# An antibody Fv against Vibrio acyl-CoA synthetase

Our target was acyl-CoA synthetase from Vibrio, possibly a single domain of it: MNALSLIVTGLALSSTLSYASSFKEATTHQRAQFVTDSVSSEAKAEDLANKFVAEMYEKDSLALSQKLPTRHRRADKRTFEITSTSVHYKTELRHGGVPAVQGVIDVKYTYTYRAKK

Our starting antibody, numbered sequentially along each chain, was: VH: QVQLVQSGAEVKKPGSSVKVSCKASGGSFRNSVISWVRQAPGQGLEWMGGILVIYGIPNYAQKFQGRVTITADESTSTAYMELSSLRSEDTAVYYCARLRIPAFDEPPTPQRALDIWGQGTTVTVSS VL: QSALTQPASVSASPGQSITISCTGTSSDGGFIAPVSWYQQHPGKAPKLLIFDVINRASGVSHRFSGSKSGNTASLTISGLQAEDEADYYCSSRRNPIRTVFGTGTKVTVL

Predicted structure:
């Protein structure tokens, strides 16, 4: 909203005022984590993680909004974007010393939402 | 300083292929998206595709799907764009450009853009 | 893939201000991600001017400023100079890899 364009002429300023709401746009920075299925080796976990990451980077904003947490009621689902990812691996030894490996995928993302003034 | 240096001009016949290289120096090649953007004579900028270097994930504009291949070689800090089945309409200047991907442990930053551009590679397709 | 709509040309005299608009072609007339602006002189590669709507790239004159209102982003060049005669492109990302460019605006300094 342009404060100076609100000087009371009423004409173009009133059309500006008529869509200026009690909300303003804000950008939020979010983080989410995903974990792959357990597999028998780090190489297999890496394949699963790489497939997941590739699929995430191919998604448009609406598809991302369906996969990533939305933490605001008035989030604009058209504005979701991944900013960065990180992958690391967790290994547990199961009964008998058999390794179980999972890929851990951290995703940082942004979206805009309408915040109350 | 980060620079992108592209391979030299090429003259090609219709139906052939061209492969343009884009070598990065300075900065982190791994933490980049390398985009390919072309510009036909007298026309605007046209995004062809790009590659997220760290994961080797390319994305292609629908118009070029099936004709373009974009790859990256981290060992030489070089990205490649190959366009096949060339036609006269593919005559253009081809640019590579970099979008920096922040490291995961970096604090939040404003959304970024293509901040470093190669010098361009002229590809002429004629019989 | 949608393009971002820009006026084909804008002209003004030295010292004046101009504004170049950039409008998305989505069904609601909006664009999705923050807009960037590039300057291109004839025969040269594009140069980043503005990213994330308002942020000037390093070394870019304060005469260049960006803004957004609703579904339209704008680049304003104040104190127009002969060297500002160039083509200007907006862009927006669809995801971290995909970029869409505007149709381009030729700025002529009279």
């Amino acid at each position: 909203m342009n404060a100076l364009s609100l000087i009371v002429t009423g004409l173009a300023l009133s059309s500006t005022l008529s869509y200026a709401s009690s909300f303003k746009e804000a950008t939020t920075h979010q983080r989410a984590q995903f974990v792959t299925d357990s597999v028998s080796s780090e190489a297999k976990a890496e394949d699963l993680a790489n497939k997941f990451v590739a699929e995430m980077y191919e998604k448009d904003s609406l598809a991302l909004s369906q996969k990533l947490p939305t933490r605001h009621r008035r989030a604009d689902k058209r504005t979701f974007e991944i900013t960065s990812t990180s992958v690391h691996y967790k290994t547990e030894l199961r009964h008998g010393g058999v390794p179980a490996v999972q890929g851990v995928i951290d995703v940082k993302y942004t979206y805009t939402y309408r915040a109350k003034k | 300083q980060v620079q992108l240096v592209q391979s030299g001009a090429e003259v090609k016949k219709p139906g052939s292929s061209v492969k343009v290289s884009c070598k990065a120096s300075g900065g982190s090649f791994r933490n980049s998206v390398i985009s390919w953007v072309r510009q036909a004579p007298g026309q605007g900028l046209e995004w062809m595709g790009g590659i997220l270097v760290i994961y080797g994930i390319p994305n292609y504009a629908q118009k070029f799907q099936g004709r373009v291949t974009i790859t990256a070689d981290e060992s030489t800090s070089t990205a490649y764009m190959e366009l096949s089945s060339l036609r006269s309409e593919d005559t253009a200047v081809y640019y590579c450009a970099r979008l920096r991907i922040p490291a995961f442990d970096e604090p939040p930053t404003p959304q970024r853009a293509l901040d470093i551009w190669g010098q361009g590679t002229t590809v002429t397709v004629s019989s | 893939q949608s393009a971002l709509t820009q006026p084909a040309s804008v002209s003004a005299s030295p010292g004046q201000s101009i504004t170049i608009s950039c409008t998305g072609t989505s069904s609601d007339g909006g664009f999705i991600a923050p807009v960037s602006w590039y300057q291109q002189h004839p025969g040269k590669a594009p140069k980043l001017l503005i990213f994330d709507v308002i942020n000037r790239a390093s070394g870019v004159s304060h005469r260049f400023s960006g803004s957004k209102s609703g579904n339209t982003a704008s680049l304003t060049i104040s104190g127009l100079q002969a060297e500002d005669e160039a083509d200007y492109y907006c862009s927006s990302r669809r995801n971290p890899i995909r970029t869409v460019f505007g149709t381009g605006t030729k700025v002529t300094v009279l």

Every structure and binding effect here was computed rather than measured, and could be mistaken.

## The VH loops

Let's begin with VH I57L plus VH F104S. VH I57 rested on target A54, while VH F104 lay across target R31, S84 to S86 and D106 to K108, with a backbone hydrogen bond to K108. Against the starting antibody, our reference, this design was a far weaker predicted binder. It could not be placed reliably on the target. Losing the broad aromatic contact was a plausible cause, though neither edit was tested alone.

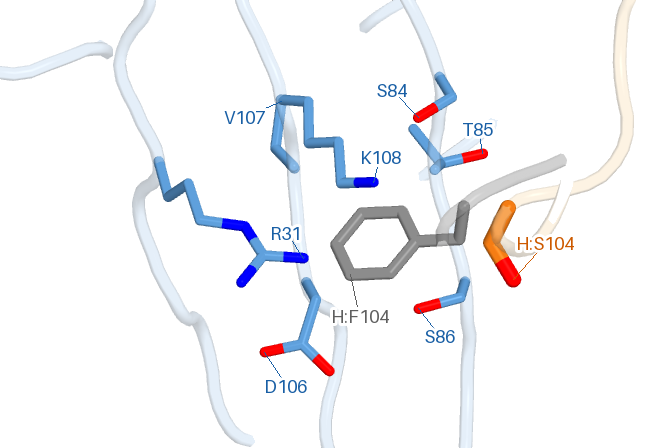
VH F104S near target R31, S84 to S86 and D106 to K108, with the old side chain gray, the new one orange and target residues blue. Each close-up shows one of several predicted models, with close polar atoms joined by dashes; the description keeps to bonds found in a majority of the models.

Next came VH L52H with VH N59F. The leucine leaned on target Y57, and the asparagine grazed Y57 and E58. This design probably bound about as strongly, by prediction, so the reference stood. Histidine kept the Y57 contact, and phenylalanine settled against both residues. Other contacts came and went, perhaps cancelling out.

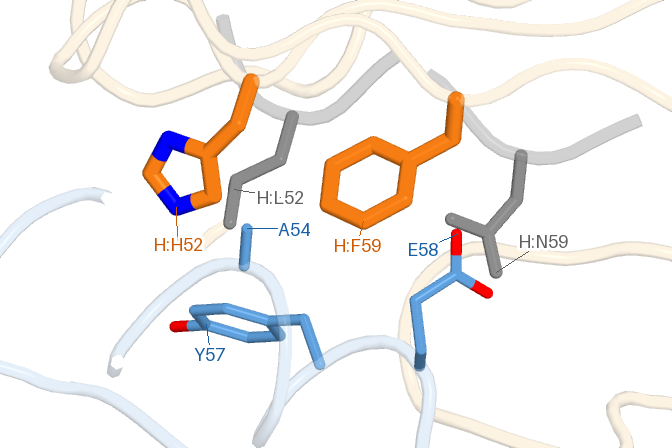
VH L52H and VH N59F beside target A54, Y57 and E58.

## The VL loops

Now take VL N95, which hydrogen-bonded to the backbone of target Y57. When it came to VL N95S, predicted binding got worse. Serine only brushed target Y57 and K59, and was probably too short to make the bond.

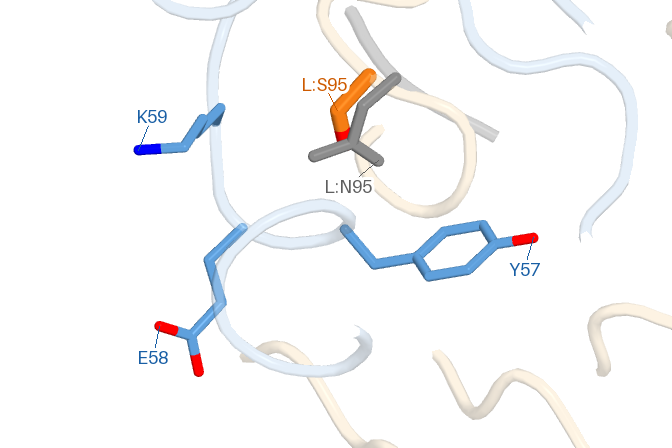
VL N95S beside target Y57, E58 and K59.

What about VL I32D, where isoleucine lay against target R78? Edited this way, the antibody was expected to bind less strongly. Aspartate kept the contact and even formed a salt bridge with R78, but VL P96 lost its packing on target E81 and I82. The new charge pair may not have repaid the loss of nonpolar contact.

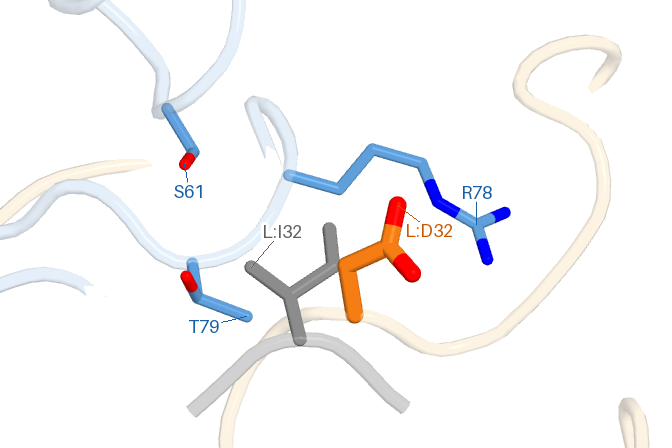
VL I32D beside target S61, R78 and T79.

## CDR-H3 and the VL contacts

Another design paired VH P102N with VH F104V. The proline skimmed target T83 and S84, while the phenylalanine spanned the target's strands. The design showed greatly reduced predicted binding. No dependable structure emerged, but valine was plausibly too small to replace the ring, and losing proline may have loosened the loop.

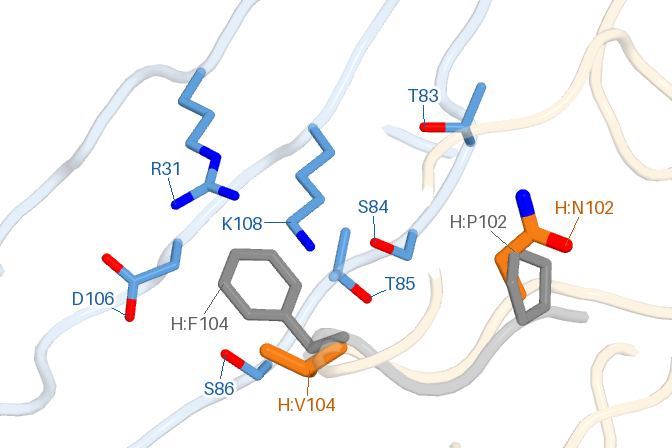
VH P102N and VH F104V near target R31, T83 to S86, D106 and K108.

VH F104L replaced that same ring, while VL N95D changed the side chain bonded to the target's Y57 backbone. Modelled binding moved sharply downward from the reference. The new contacts were again uncertain. All three designs lacking VH F104 had fared badly, suggesting that even leucine could not substitute for a flat ring, although each carried a second edit.

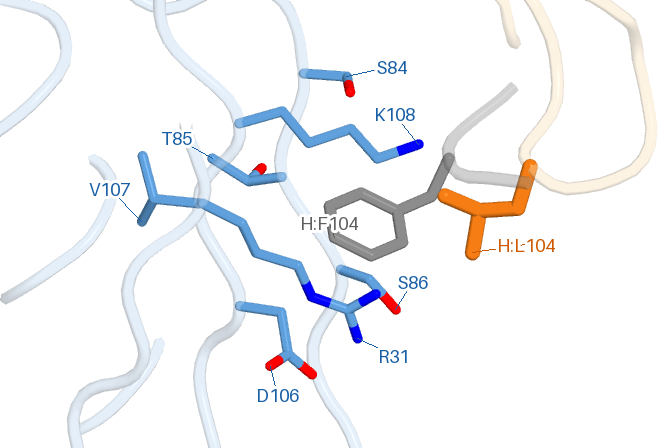
VH F104L, laid onto the reference pose, near target R31, S84 to S86 and D106 to K108.

Nearby, VH E106Q changed a residue with a backbone hydrogen bond to target K108. As a variant of the reference, it was a roughly equal predicted binder, and was not kept. Glutamine only grazed K108, so apparently neither the charge nor that bond mattered much.

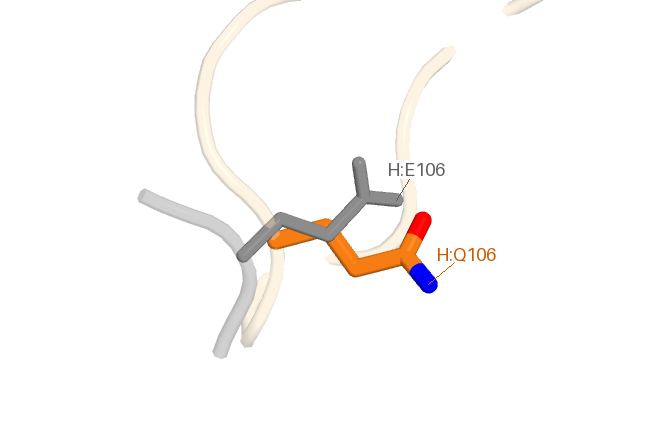
VH E106Q, with no target residue close enough to draw.

Then we had VH P108L with VL I32N, replacing residues that sat against target H29 and R78, respectively. This design probably bound less strongly, as modelled. Both contacts survived, and asparagine added target T79, so the local contacts did not explain the decline. Still, both designs with a polar residue at VL 32 had lost ground.

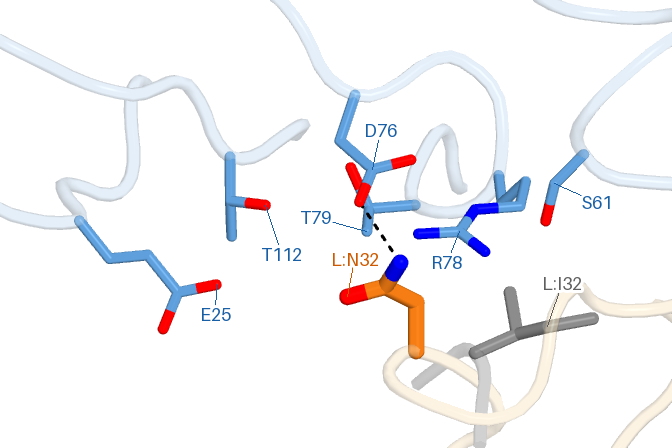
VL I32N among target E25, S61, D76, R78, T79 and T112.

## Along the target's helix and neighboring strands

Consider VH Y55F with VL A33R. The tyrosine touched target V53 and Y57 and hydrogen-bonded to T85, while the alanine had no steady partner. With this pair, predicted binding got better, and the design became our reference. Phenylalanine nestled against target V53, T85 and V87, and arginine hydrogen-bonded to target S61. The valine patch may have suited a ring without a hydroxyl, or arginine's reach may have helped, or both.

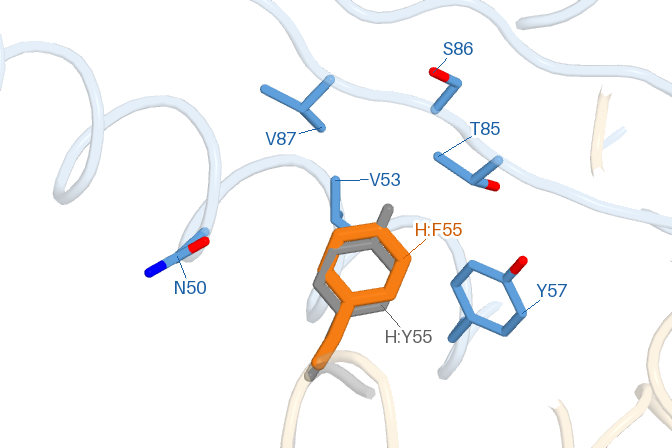
VH Y55F among target N50, V53, Y57 and T85 to V87.

On that background came VH E106D and VL N95D. The glutamate by now only brushed target K108, while the asparagine still bonded to the Y57 backbone. So edited, the antibody was expected to bind far less strongly. Its placement was unresolved. Aspartate cannot donate asparagine's side-chain hydrogen bond, which might explain why both designs containing VL N95D suffered.

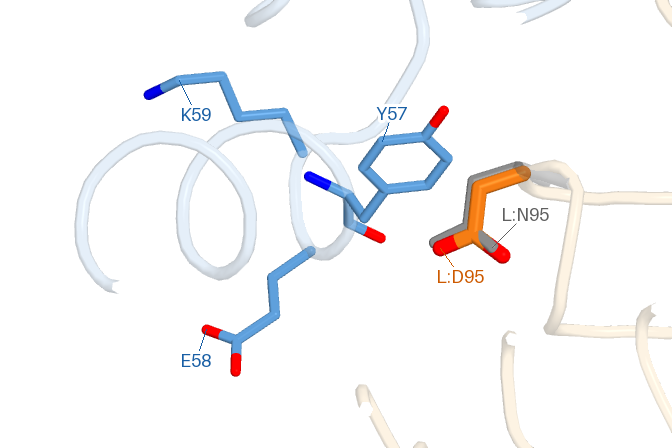
VL N95D, laid onto the reference pose, beside target Y57, E58 and K59.

VH A103S added a hydroxyl where alanine skimmed target S84. The design showed essentially unchanged predicted binding, and the reference stayed. Serine made the same glancing contact, apparently finding no partner for its hydroxyl.

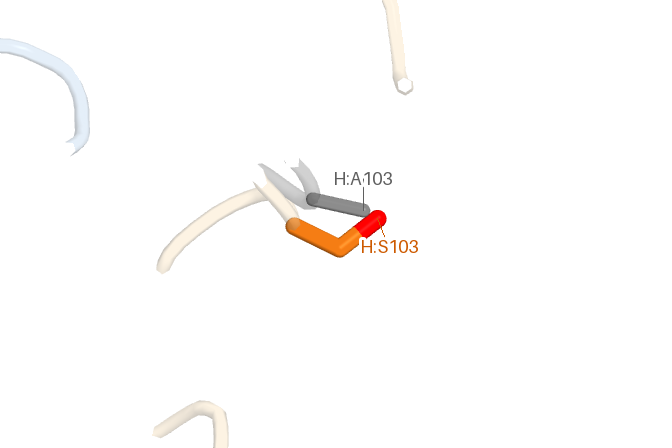
VH A103S, with no target residue close enough to draw.

## Around target Y57, E81 and T83

Now for VH L52I with VL R93K. The leucine rested on target Y57, and the arginine formed a salt bridge with target E81. Relative to the reference, computed binding moved steeply downward. Isoleucine still touched Y57, but lysine held no steady contact, and VL P96 lost E81 too. Arginine's reach and forked tip may have mattered beyond its charge, though isoleucine's branching could also have hurt.

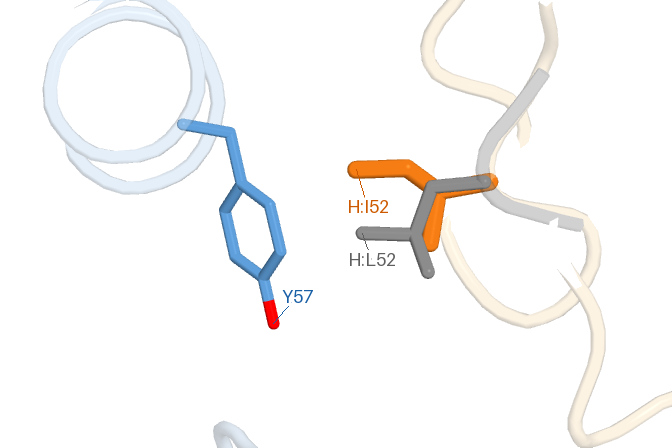
VH L52I beside target Y57.

VL P96S replaced a proline packed against target Y57, E81 and I82. This design was a stronger predicted binder and became the reference. Serine kept Y57 and hydrogen-bonded to the I82 backbone. Elsewhere, VL G29 gained a backbone hydrogen bond to target R78, VL N95 bonded to the target's K59 backbone, and VL K68 regained a salt bridge with target E25. A new donor in a more flexible loop probably allowed a better fit.

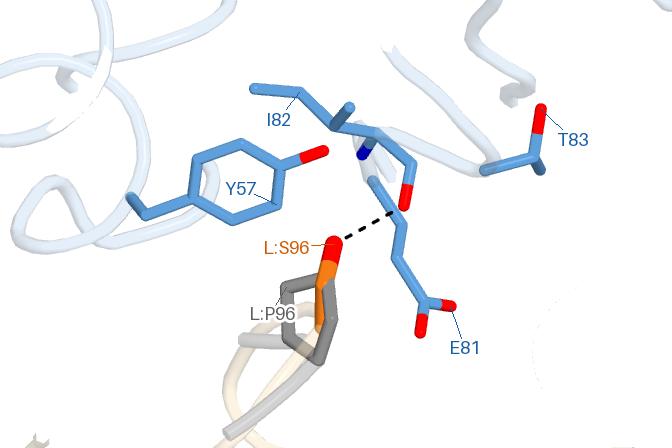
VL P96S beside target Y57 and E81 to T83.

VH L52I then returned with VH P102F, at positions that leaned on target Y57 and grazed T83 and S84, respectively. By prediction, this design probably bound far less strongly. It gave no trustworthy complex. The ring might have crowded the strand, but VH L52I had now appeared in two large declines and remained a suspect.

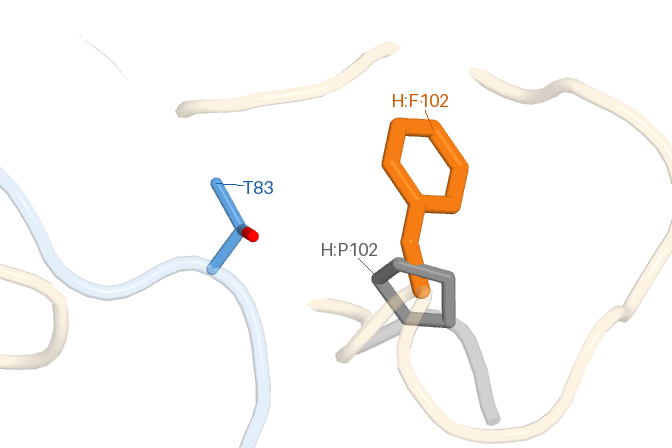
VH P102F, laid onto the reference pose, beside target T83.

VH P102E changed that same lightly touching proline, alongside VL P34R at a position with no steady contact. Here predicted binding got better, and both edits entered the reference. Glutamate packed against target T83 and S84 and hydrogen-bonded to T83, while arginine formed a salt bridge with target E81. VH R112 also reached T83, though VH F104 lost target R31. Either new polar contact could have driven the gain.

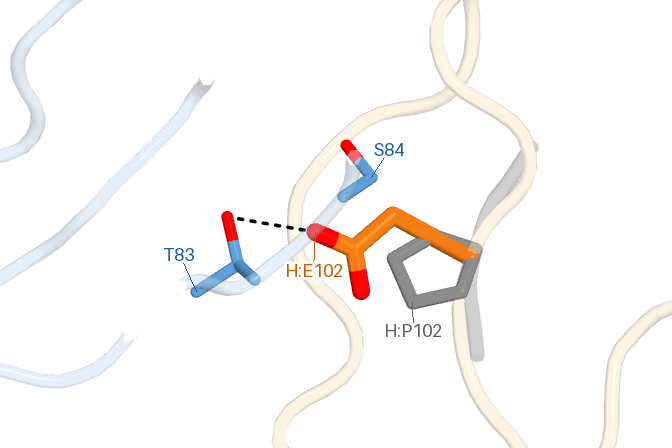
VH P102E beside target T83 and S84.

VH P58E altered a proline that scarcely met target E58. With this edit, the antibody was expected to bind about as strongly, and the reference held. The contact stayed marginal, perhaps too distant for the two acids to repel much.

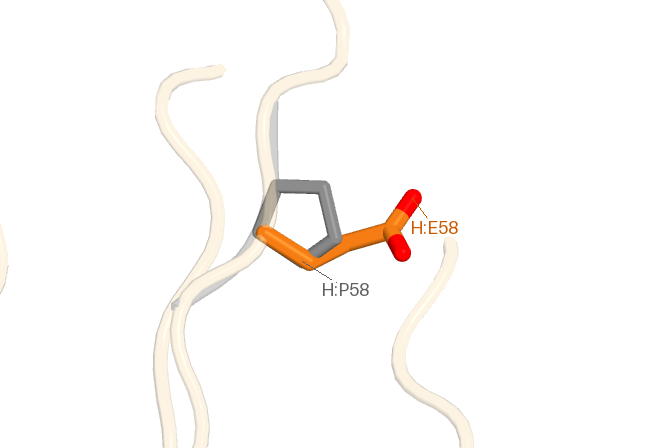
VH P58E, with no target residue close enough to draw.

## The whole interface

Our best design carried VH Y55F and VH P102E with VL A33R, VL P34R and VL P96S, and was predicted to bind far better than the start: VH: QVQLVQSGAEVKKPGSSVKVSCKASGGSFRNSVISWVRQAPGQGLEWMGGILVIFGIPNYAQKFQGRVTITADESTSTAYMELSSLRSEDTAVYYCARLRIEAFDEPPTPQRALDIWGQGTTVTVSS VL: QSALTQPASVSASPGQSITISCTGTSSDGGFIRRVSWYQQHPGKAPKLLIFDVINRASGVSHRFSGSKSGNTASLTISGLQAEDEADYYCSSRRNSIRTVFGTGTKVTVL

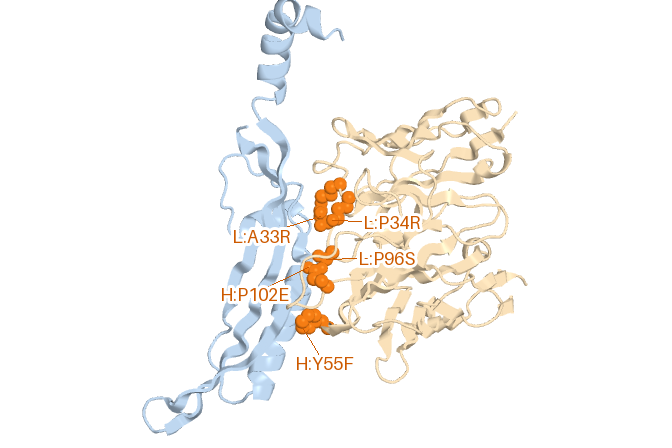
The final complex, with the target pale blue, the binder pale orange and side chains that differ from the start as orange spheres.

So what did this target want? The predictions favored a broad aromatic ring at VH 104 across its strands, with nonpolar VH L52, VH F55 and VH I57 along its helix. Around its acidic E81 they favored arginines, and those at VL 33, 34 and 93 all formed salt bridges there in the final model. They also favored hydrogen-bonding side chains: VL N95 and VL S96 for the target's backbone, and VH E102, introduced alongside VL R34, for target T83.

And what did the predictions discourage? Single edits argued against serine at VL 95 and aspartate at VL 32. With less certainty, since they came in pairs, edits that shrank VH F104, put lysine at VL 93 or put isoleucine at VH 52 also looked best avoided.